# Fitting an antibody Fv to a basic, aromatic site on BnaC03g49230D

A surface that mixes lysines and arginines with aromatic rings poses a chemical problem: charges need polar partners or water, while rings favor nonpolar cover. This largely helical site belonged to the Brassica protein BnaC03g49230D, of which the sequence may be just one domain. All structures and outcomes here were computed, and none was tested experimentally.

Target: MGANINWKKHVWNLDCAPKVKHFSWKVLKRALPVGERLVERHINADPKCKRCGENESITHLLFHCQFAQKVWLLAPFVTDVDFRGIIDLLASWPSLCSQKCSPPTGISSGALFPWILWVLWKARNKFVFEGFSATPEDTLSSAIGLAREWSTSSKPDQMQLGAKMLMLQD

Starting Fv: VH: QVQLQQSGAELVKPGASVKISCKASGVDFTEGDMNWVKQRPGKGLEWIGQIDPDNGYTNYNGKFKGKATLTADKSSSTAYMQLSSLSSEDSAVYFCARESDESEPFALAYWGQGTSVTVSS VL: DIQMTQTTSSLSASLGDRVTISCRASQDIDKDLNWYQQKPDGTVKLLIYYASTLQSGVPSRFSGSGSGTDYSLTISNLEQEDIATYFCQQDEDYPLTFGGGTKLEIK

Backbone model:
């Protein structure tokens, strides 16, 4: 048990909404009710991913499924990270927390990836429970929008100062 | 057959502390958090907070920080909530509740029977 | 905090009726909405999660609908055992918050 994850640093101090932090915790604890999990618990359920028919593990849902791969491929990270190569999520998590976004996004290091995980989960649920097929492009756009909205909400004084200065300049 | 068995009703004086237990069975105690909910007559339900029984990490509703303290004992599969500096506003029924592995991971699928706490002068 | 409002605190209906209980969130909660039943003896159980998905073991006469800020629980063919208080609850953001409840009584 020596190489335990640093829960405070890598989960609870993530720059995202509290629910997304708790979701990240459930991802790392393998506590999401995906198909593989239900079979491991001896629940009579189909273990297959509804999108592609492969076994629905947490890492498949979030990284290996063709839908997830497309979302990660589109994501505006500075370095070209191979998310398809993630096998041990606990071992890979610190690297995810350190991923830098491309400058035009305005999103700080480690602040986008938790939102991507969140929107992949939301899109999977909409597909499974509602039959709604989101596109990878719209799914990523949602993550970026949520990340920027969260950042703006956490710094309201800077936004008000900027607007005031624009008004003064005419 | 998941069961959450709570300790019995408490009659306590103002200013005292009380500790309520919630014993889980039929589920892996460490593979989910335990939630606590307060119900006062006419006030509905209020979420107090949650604890990860595996590592003791807690997340509190800000209204209950300083009032409630959540702990867990893995060896007995039991979660605890201590309420301190009791006043009449703390008179309520308190529930423990837990998510299901079979449903939405944040929905509270399993509930204890509730523990009545009465604070009387 | 996200506030959940059930404007109807009490509702009376006859056996066999179709009953609808409303719930409104103070902001969009993207179907992260659950429904609970509290029987008169105080026991609580989950009925519906993600706005419209029935929990295992819940009778099909219960259904949920809604999106955005407006949600509802419908009970078709009302039975005596449905006497209870019904609570909506959002799990979109912390703190988790509940509606004030709607007490259902049989005439």
């Amino acid at each position: 048990m020596g190489a335990n994850i640093n829960w405070k640093k890598h989960v609870w101090n993530l720059d995202c909404a509290p629910k997304v932090k708790h979701f990240s915790w459930k991802v790392l604890k393998r506590a999401l009710p995906v198909g593989e999990r239900l079979v491991e618990r001896h629940i009579n359920a189909d273990p297959k991913c509804k999108r592609c028919g492969e076994n629905e593990s947490i890492t498949h849902l979030l990284f290996h499924c063709q839908f997830a791969q497309k979302v990660w491929l589109l994501a505006p990270f500075v370095t070209d990270v191979d998310f398809r190569g993630i096998i041990d999520l606990l071992a890979s998590w610190p690297s995810l927390c350190s991923q830098k976004c491309s400058p035009p996004t305005g999103i700080s290091s480690g602040a986008l990836f938790p939102w991507i995980l969140w929107v992949l989960w939301k899109a999977r649920n909409k597909f499974v429970f509602e039959g709604f097929s989101a596109t990878p492009e719209d799914t990523l756009s949602s993550a970026i929008g949520l990340a920027r909205e969260w950042s703006t909400s956490s710094k309201p004084d800077q936004m008000q100062l900027g607007a005031k200065m624009l008004m003064l300049q005419d | 057959q998941v069961q959450l068995q709570q300790s019995g009703a408490e009659l306590v004086k103002p200013g005292a502390s009380v500790k309520i237990s919630c014993k889980a069975s039929g589920v892996d105690f460490t593979e989910g958090d335990m939630n606590w909910v307060k119900q006062r007559p006419g006030k509905g339900l209020e979420w107090i907070g949650q604890i990860d029984p595996d590592n003791g990490y807690t997340n509190y509703n800000g209204k209950f920080k300083g009032k409630a303290t959540l702990t867990a004992d893995k060896s007995s599969s039991t979660a605890y909530m201590q309420l301190s500096s009791l006043s009449s506003e703390d008179s309520a029924v308190y529930f423990c509740a837990r998510e299901s592995d079979e449903s939405e991971p944040f929905a509270l699928a399993y509930w204890g029977q509730g523990t009545s706490v009465t604070v009387s002068s | 905090d996200i506030q959940m409002t059930q404007t109807t605190s009490s509702l009376s209906a006859s056996l066999g009726d179709r009953v609808t209980i409303s719930c409104r969130a103070s902001q969009d909660i993207d179907k992260d909405l659950n429904w609970y039943q509290q029987k008169p003896d105080g026991t609580v159980k989950l009925l519906i999660y993600y706005a419209s998905t029935l929990q295992s073991g819940v009778p099909s006469r219960f259904s949920g609908s809604g999106s955005g800020t407006d949600y509802s629980l419908t009970i078709s063919n009302l039975e005596q055992e449905d006497i209870a208080t019904y609570f909506c609850q959002q799990d979109e953001d912390y703190p988790l918050t509940f509606g004030g409840g709607t007490k259902l009584e049989i005439k």

Numbering runs sequentially along each chain rather than following an antibody scheme. Binder residues carry VH or VL, and unprefixed residues belong to the target. Each variant was built on the best design so far, called the parent.

## VH D54S

VH D54, in CDR-H2, formed a salt bridge with K29. With serine in its place, the parent was predicted to remain the better binder. The variant had no reliable pose, but a short, neutral side chain presumably could not replace the charge pairing. The parent stayed.

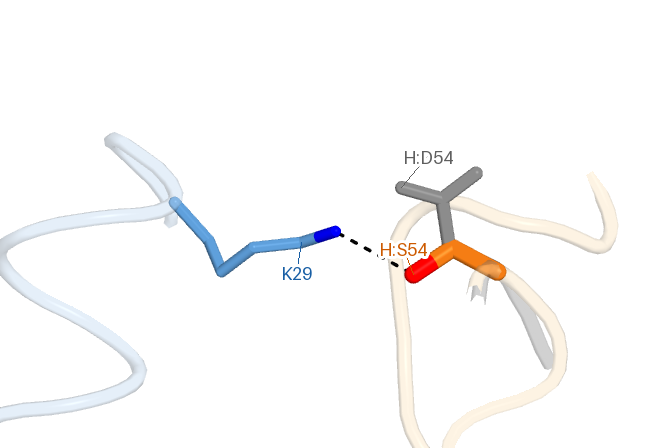
VH D54S is shown beside K29, with the old side chain gray, the new one orange and target residues blue. The close-ups each come from a single predicted structure, whose polar contacts are dashed; some don't hold up in repeat predictions, and the text doesn't count them.

## VL D30F and VL Y94L

VL D30, in CDR-L1, paired with K122 and K126 and made a backbone hydrogen bond to K122. VL Y94, in CDR-L3, lay against P18, K19 and H22, hydrogen-bonding to the histidine.

The predicted verdict was a loss, and both changes were dropped. No dependable pose emerged. Removing an acid from between lysines was a plausible cost, though the two effects could not be separated.

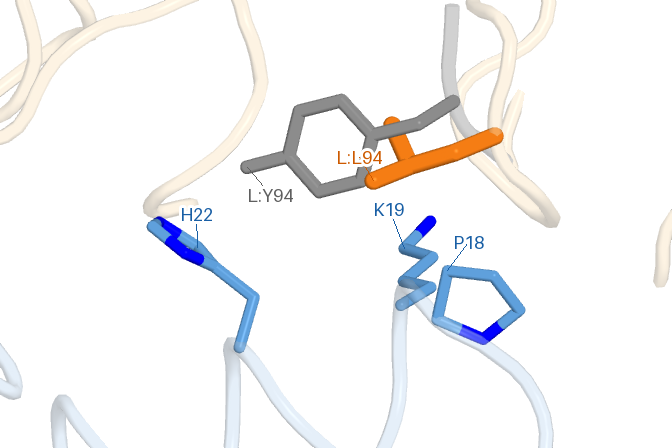
VL Y94L is shown with P18, K19 and H22.

## VH E104L and VL E92L

VH E104, in CDR-H3, only grazed W121 and N125. VL E92, in CDR-L3, was similarly loose against K19, W118 and K122.

I read the prediction as a gain for binding, and this variant became the parent. VH L104 settled against W121, N125 and F129, while VL L92 merely brushed K19. VH P105 lost its backbone hydrogen bond to K26 and its contact with L32, and VH D33 left W25. Leucine probably suited the aromatic patch better than a carboxylate, though neither change was tested alone.

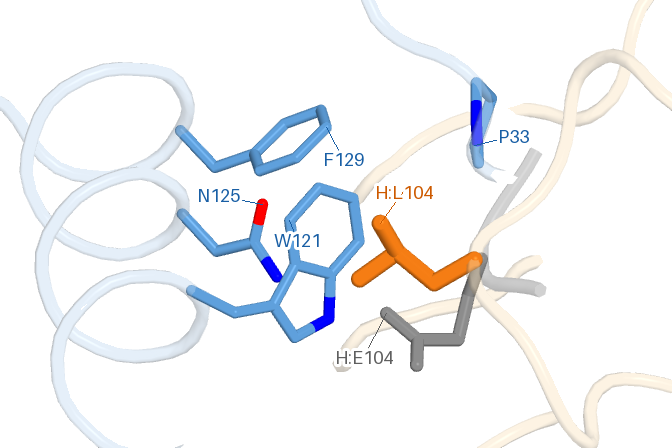
VH E104L is shown with P33, W121, N125 and F129.

## VL K31D and VL Y50N

VL K31, in CDR-L1, formed a salt bridge with E130. VL Y50, in CDR-L2, rested on F129 and E130 and hydrogen-bonded to the latter.

The predicted effect was much weaker binding, so neither change was kept. The variant could not be placed with confidence. Setting an acid beside E130, removing a ring from F129, or both could have been responsible.

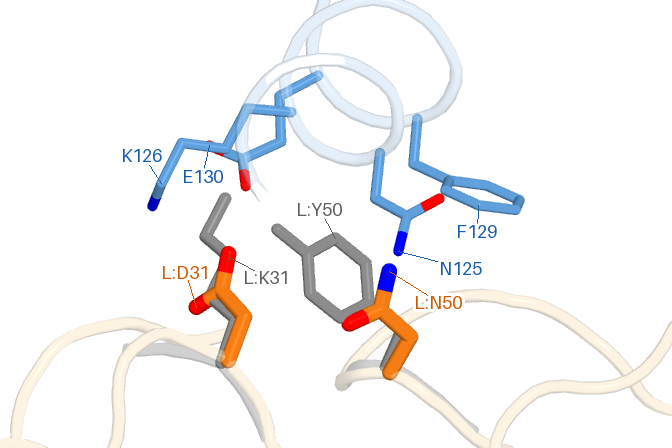
VL Y50N and VL K31D are laid onto the parent's pose, with N125, K126, F129 and E130.

## VH F106L

VH F106, in CDR-H3, packed against K19 and H22. The leucine variant looked like an improvement in the model and became the parent.

VH L106 made only slight contact with H22. VH P105 gained packing on P33, and VL D91 lost its backbone hydrogen bond to K19. These contacts did not readily explain the gain.

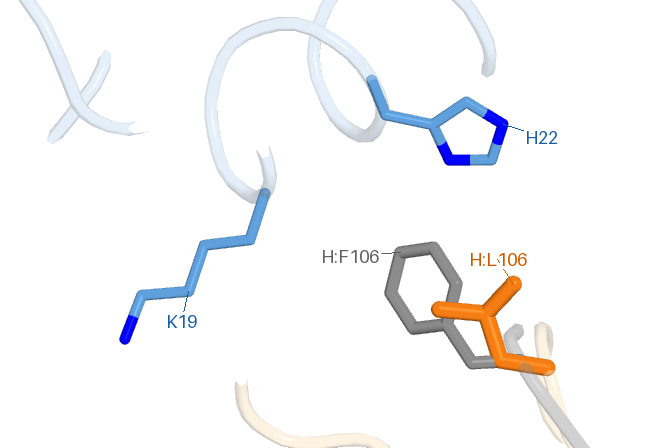
VH F106L is shown with K19 and H22.

## VH D54F

VH D54 still paired with K29. With phenylalanine there, the predicted interface was far worse, and the parent stayed.

VH F54 lay against W25, but the salt bridge was gone. Together with the serine result, this suggested that the position needed negative charge more than added nonpolar contact.

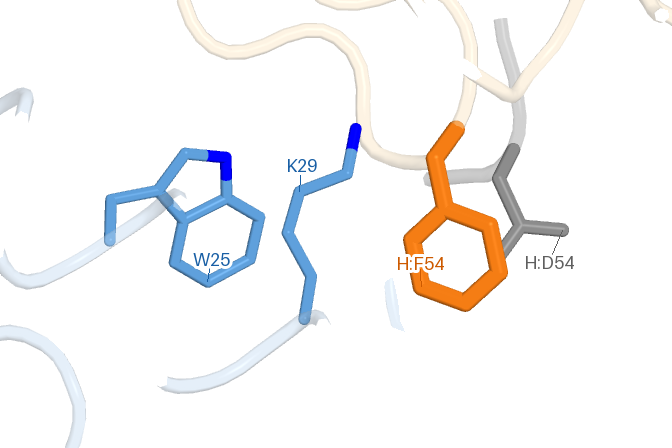
VH D54F is shown with W25 and K29.

## VH L104N

VH L104 covered W121, N125 and F129. With asparagine substituted, the parent was expected to be the better binder by a wide margin and was retained.

The model found no convincing pose. Asparagine is close to leucine in size but polar, so this single change pointed to a need for nonpolar character at the aromatic patch.

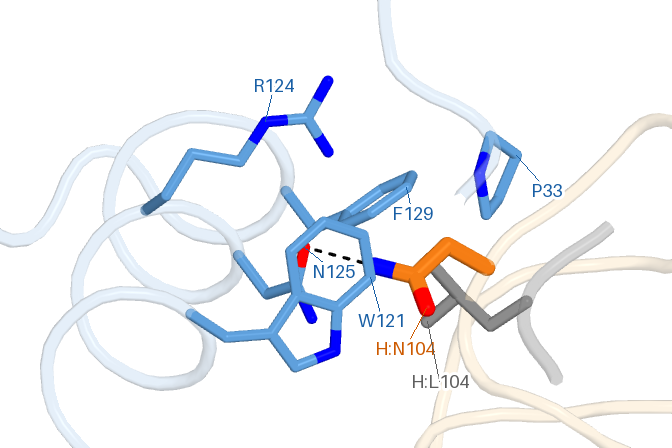
VH L104N is shown with P33, W121, R124, N125 and F129.

## VL T53L

VL T53, in CDR-L2, touched F129. The computed verdict on leucine was neutral, and the change was not adopted.

VL L53 also packed on F129, while VL Y49 lost its contact with that ring. One contact may simply have been traded for another.

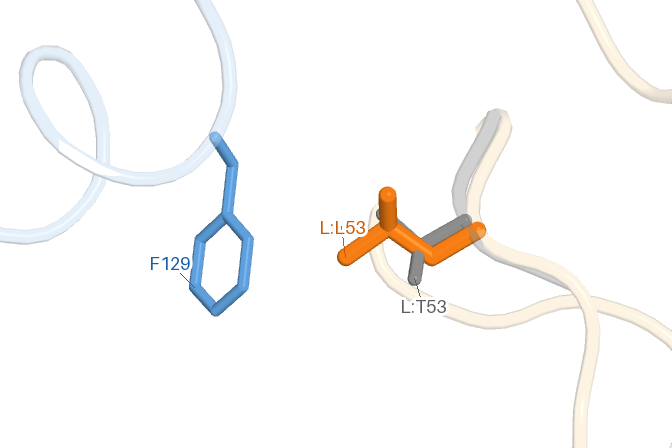
VL T53L is shown with F129.

## VH L104R and VL L92D

VH L104 sat against W121, N125 and F129, while VL L92 lay at the fringe of K19, W118 and K122.

I took the prediction as a large loss for binding, and the pair was discarded. No trustworthy pose was obtained. A charge on the aromatic patch would fit the pattern seen with glutamate and asparagine, but VL D92 may also have contributed.

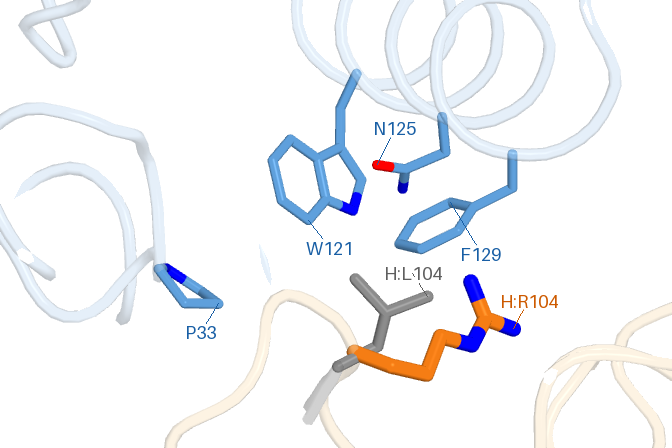
VH L104R is shown with P33, W121, N125 and F129.

## VH D54E and VH P105F

VH D54 held its salt bridge to K29, and VH P105, in CDR-H3, packed against K26 and P33. The pair's predicted effect was stronger binding, and both changes were carried forward.

The pose shifted. VH E54 kept the salt bridge, and VH F105 now occupied W121, N125 and F129. VH T30 and VH S100 gained backbone hydrogen bonds to K29 and K26 respectively, and VH E99 bonded to H22. VH D101 lost its salt bridges to R37 and R41, and VH E31 its bridge to R41. Aromatic packing with the acid preserved may have outweighed those losses, but neither change could be credited alone.

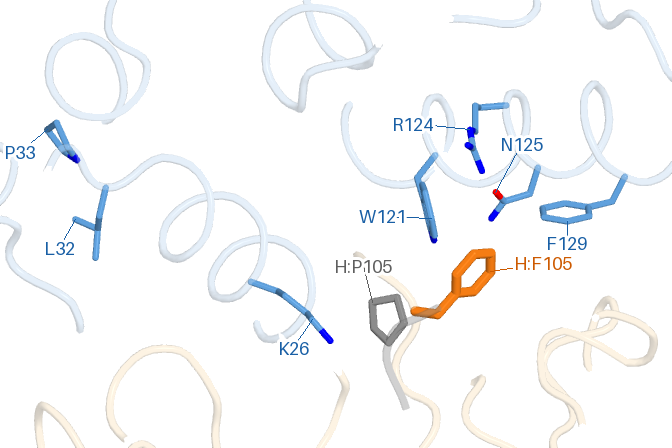
VH P105F is shown with K26, L32, P33, W121, R124, N125 and F129.

## VH E31R

VH E31, in CDR-H1, still formed a salt bridge with R37. The arginine variant looked like a step forward in the prediction and became the parent.

VH R31 hydrogen-bonded to the backbone of K29 and L32 and made a backbone hydrogen bond to R30. VH Q50 gained a bond to H22, while VL K31 lost its salt bridge to E130. Arginine's reach and hydrogen-bond donors apparently outweighed the like charge of nearby R30.

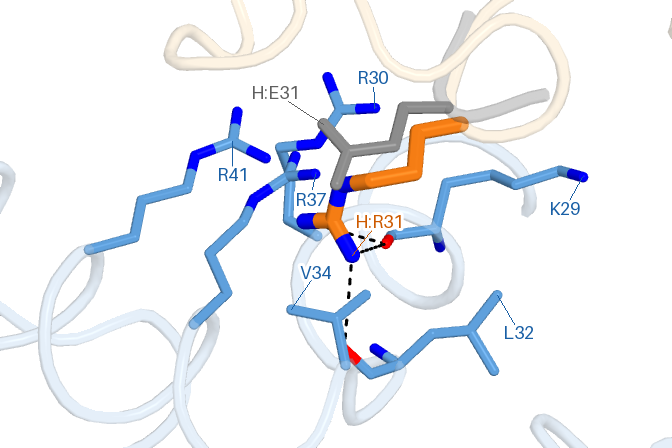
VH E31R is shown with K29, R30, L32, V34, R37 and R41.

## VH G32S and VH N55I

VH G32, in CDR-H1, skimmed W25, and VH N55, in CDR-H2, skimmed W7. The modelled interface was about as good as that of the parent, which was retained.

VH I55 packed on W7 and W12, while VH S32 only brushed W25 and K26. VH D33 gained a hydrogen bond to H22 as VH Q50 and VL Y94 lost theirs. VH D52 gained contact with W12 but lost its salt bridge to K29. Gains and losses seemed to cancel.

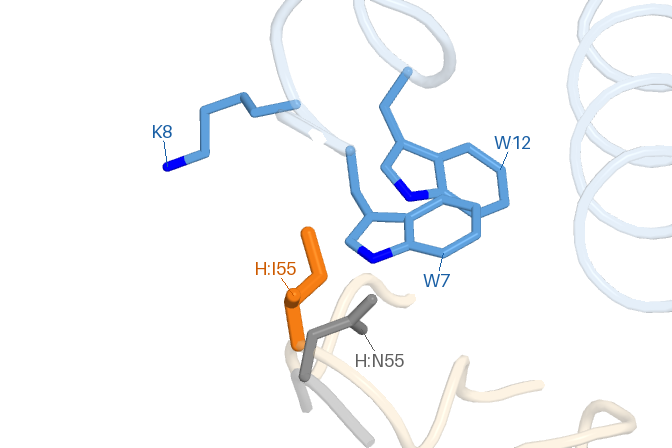
VH N55I is shown with W7, K8 and W12.

## VH Y57R and VL Y94G

VH Y57, in CDR-H2, rested on W12. VL Y94 still contacted P18, K19 and H22. With both replaced, the parent was predicted to be roughly matched, and it stayed.

VH R57 kept the W12 contact, while VL G94 only grazed M167. VH Q50 and VH E99 lost their bonds to H22, and VL K31 regained its bridge to E130. The contacts did not explain this tolerance, but VL Y94 appeared dispensable in this setting.

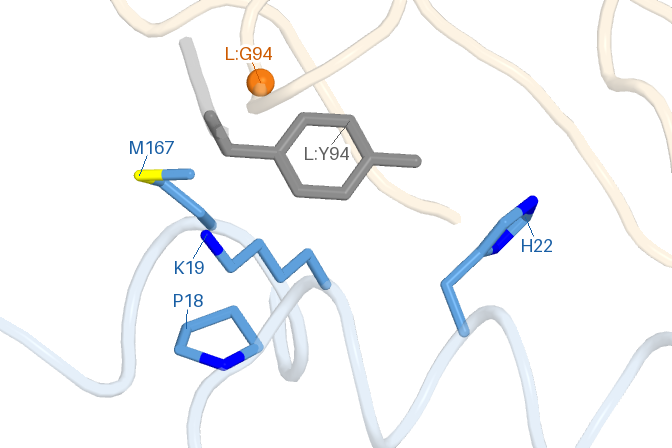
VL Y94G is shown with P18, K19, H22 and M167.

## VH D52R

VH D52, in CDR-H2, packed on and hydrogen-bonded to W25 and paired with K29. The predicted verdict on arginine was a large loss, and it was rejected.

VH R52 still lay on W25 but bonded to H22, as did VH D33, while VH Q50 no longer did. VH E102 gained a backbone bond to R30. These contacts evidently could not offset reversing the charge beside K29.

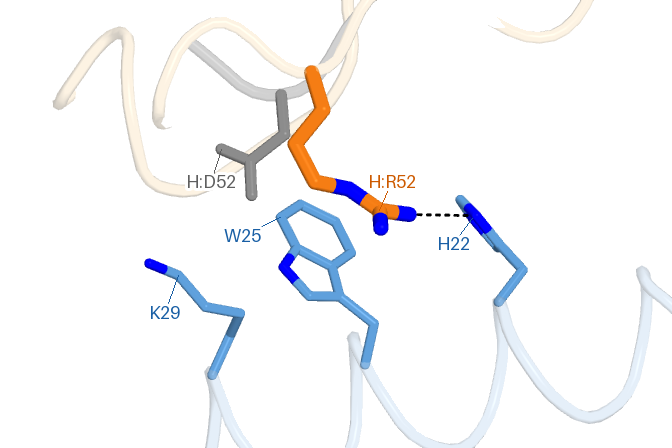
VH D52R is shown with H22, W25 and K29.

## What the predictions favor

The best design carried VH E31R, D54E, E104L, P105F and F106L, plus VL E92L. It was predicted to bind far better than the start, with a confidently modelled interface.

Final Fv: VH: QVQLQQSGAELVKPGASVKISCKASGVDFTRGDMNWVKQRPGKGLEWIGQIDPENGYTNYNGKFKGKATLTADKSSSTAYMQLSSLSSEDSAVYFCARESDESLFLALAYWGQGTSVTVSS VL: DIQMTQTTSSLSASLGDRVTISCRASQDIDKDLNWYQQKPDGTVKLLIYYASTLQSGVPSRFSGSGSGTDYSLTISNLEQEDIATYFCQQDLDYPLTFGGGTKLEIK

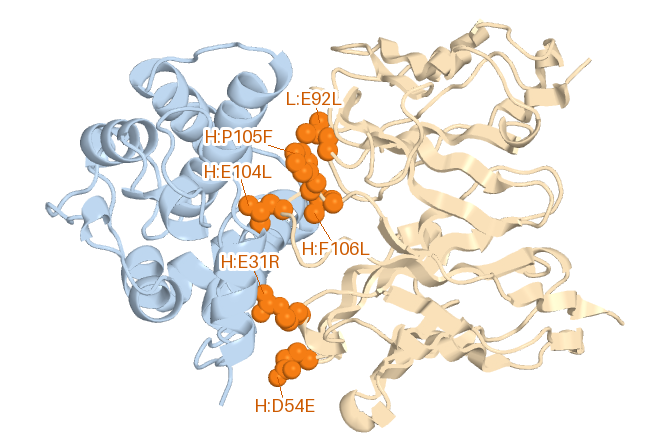
The final complex is shown with the target pale blue, the binder pale orange and side chains differing from the start as orange spheres.

The predictions favored a nonpolar CDR-H3 tip. In the final pose, VH L104 lay against F23, K26, V27, I58 and W121, VH F105 covered W121, N125 and F129, and VH L106 met H22 and K26.

Around that core, acids met lysines: VH D52 at K29, VH E99 at K26, and VL D30 and VL D32 at K122. An acid was also favored at VH 54, although its salt bridge was not among the final contacts. VH 31 did better with arginine reaching the target backbone, so a basic surface did not call for acids everywhere.

The predictions argued against polar residues at VH 104, loss of the acid at VH 54, and positive charge at VH 52. On evidence from paired changes only, they also favored keeping VL D30, VL K31 and VL Y50. Added nonpolar bulk at VL 53, or at VH 55 alongside VH G32S, brought no clear predicted benefit.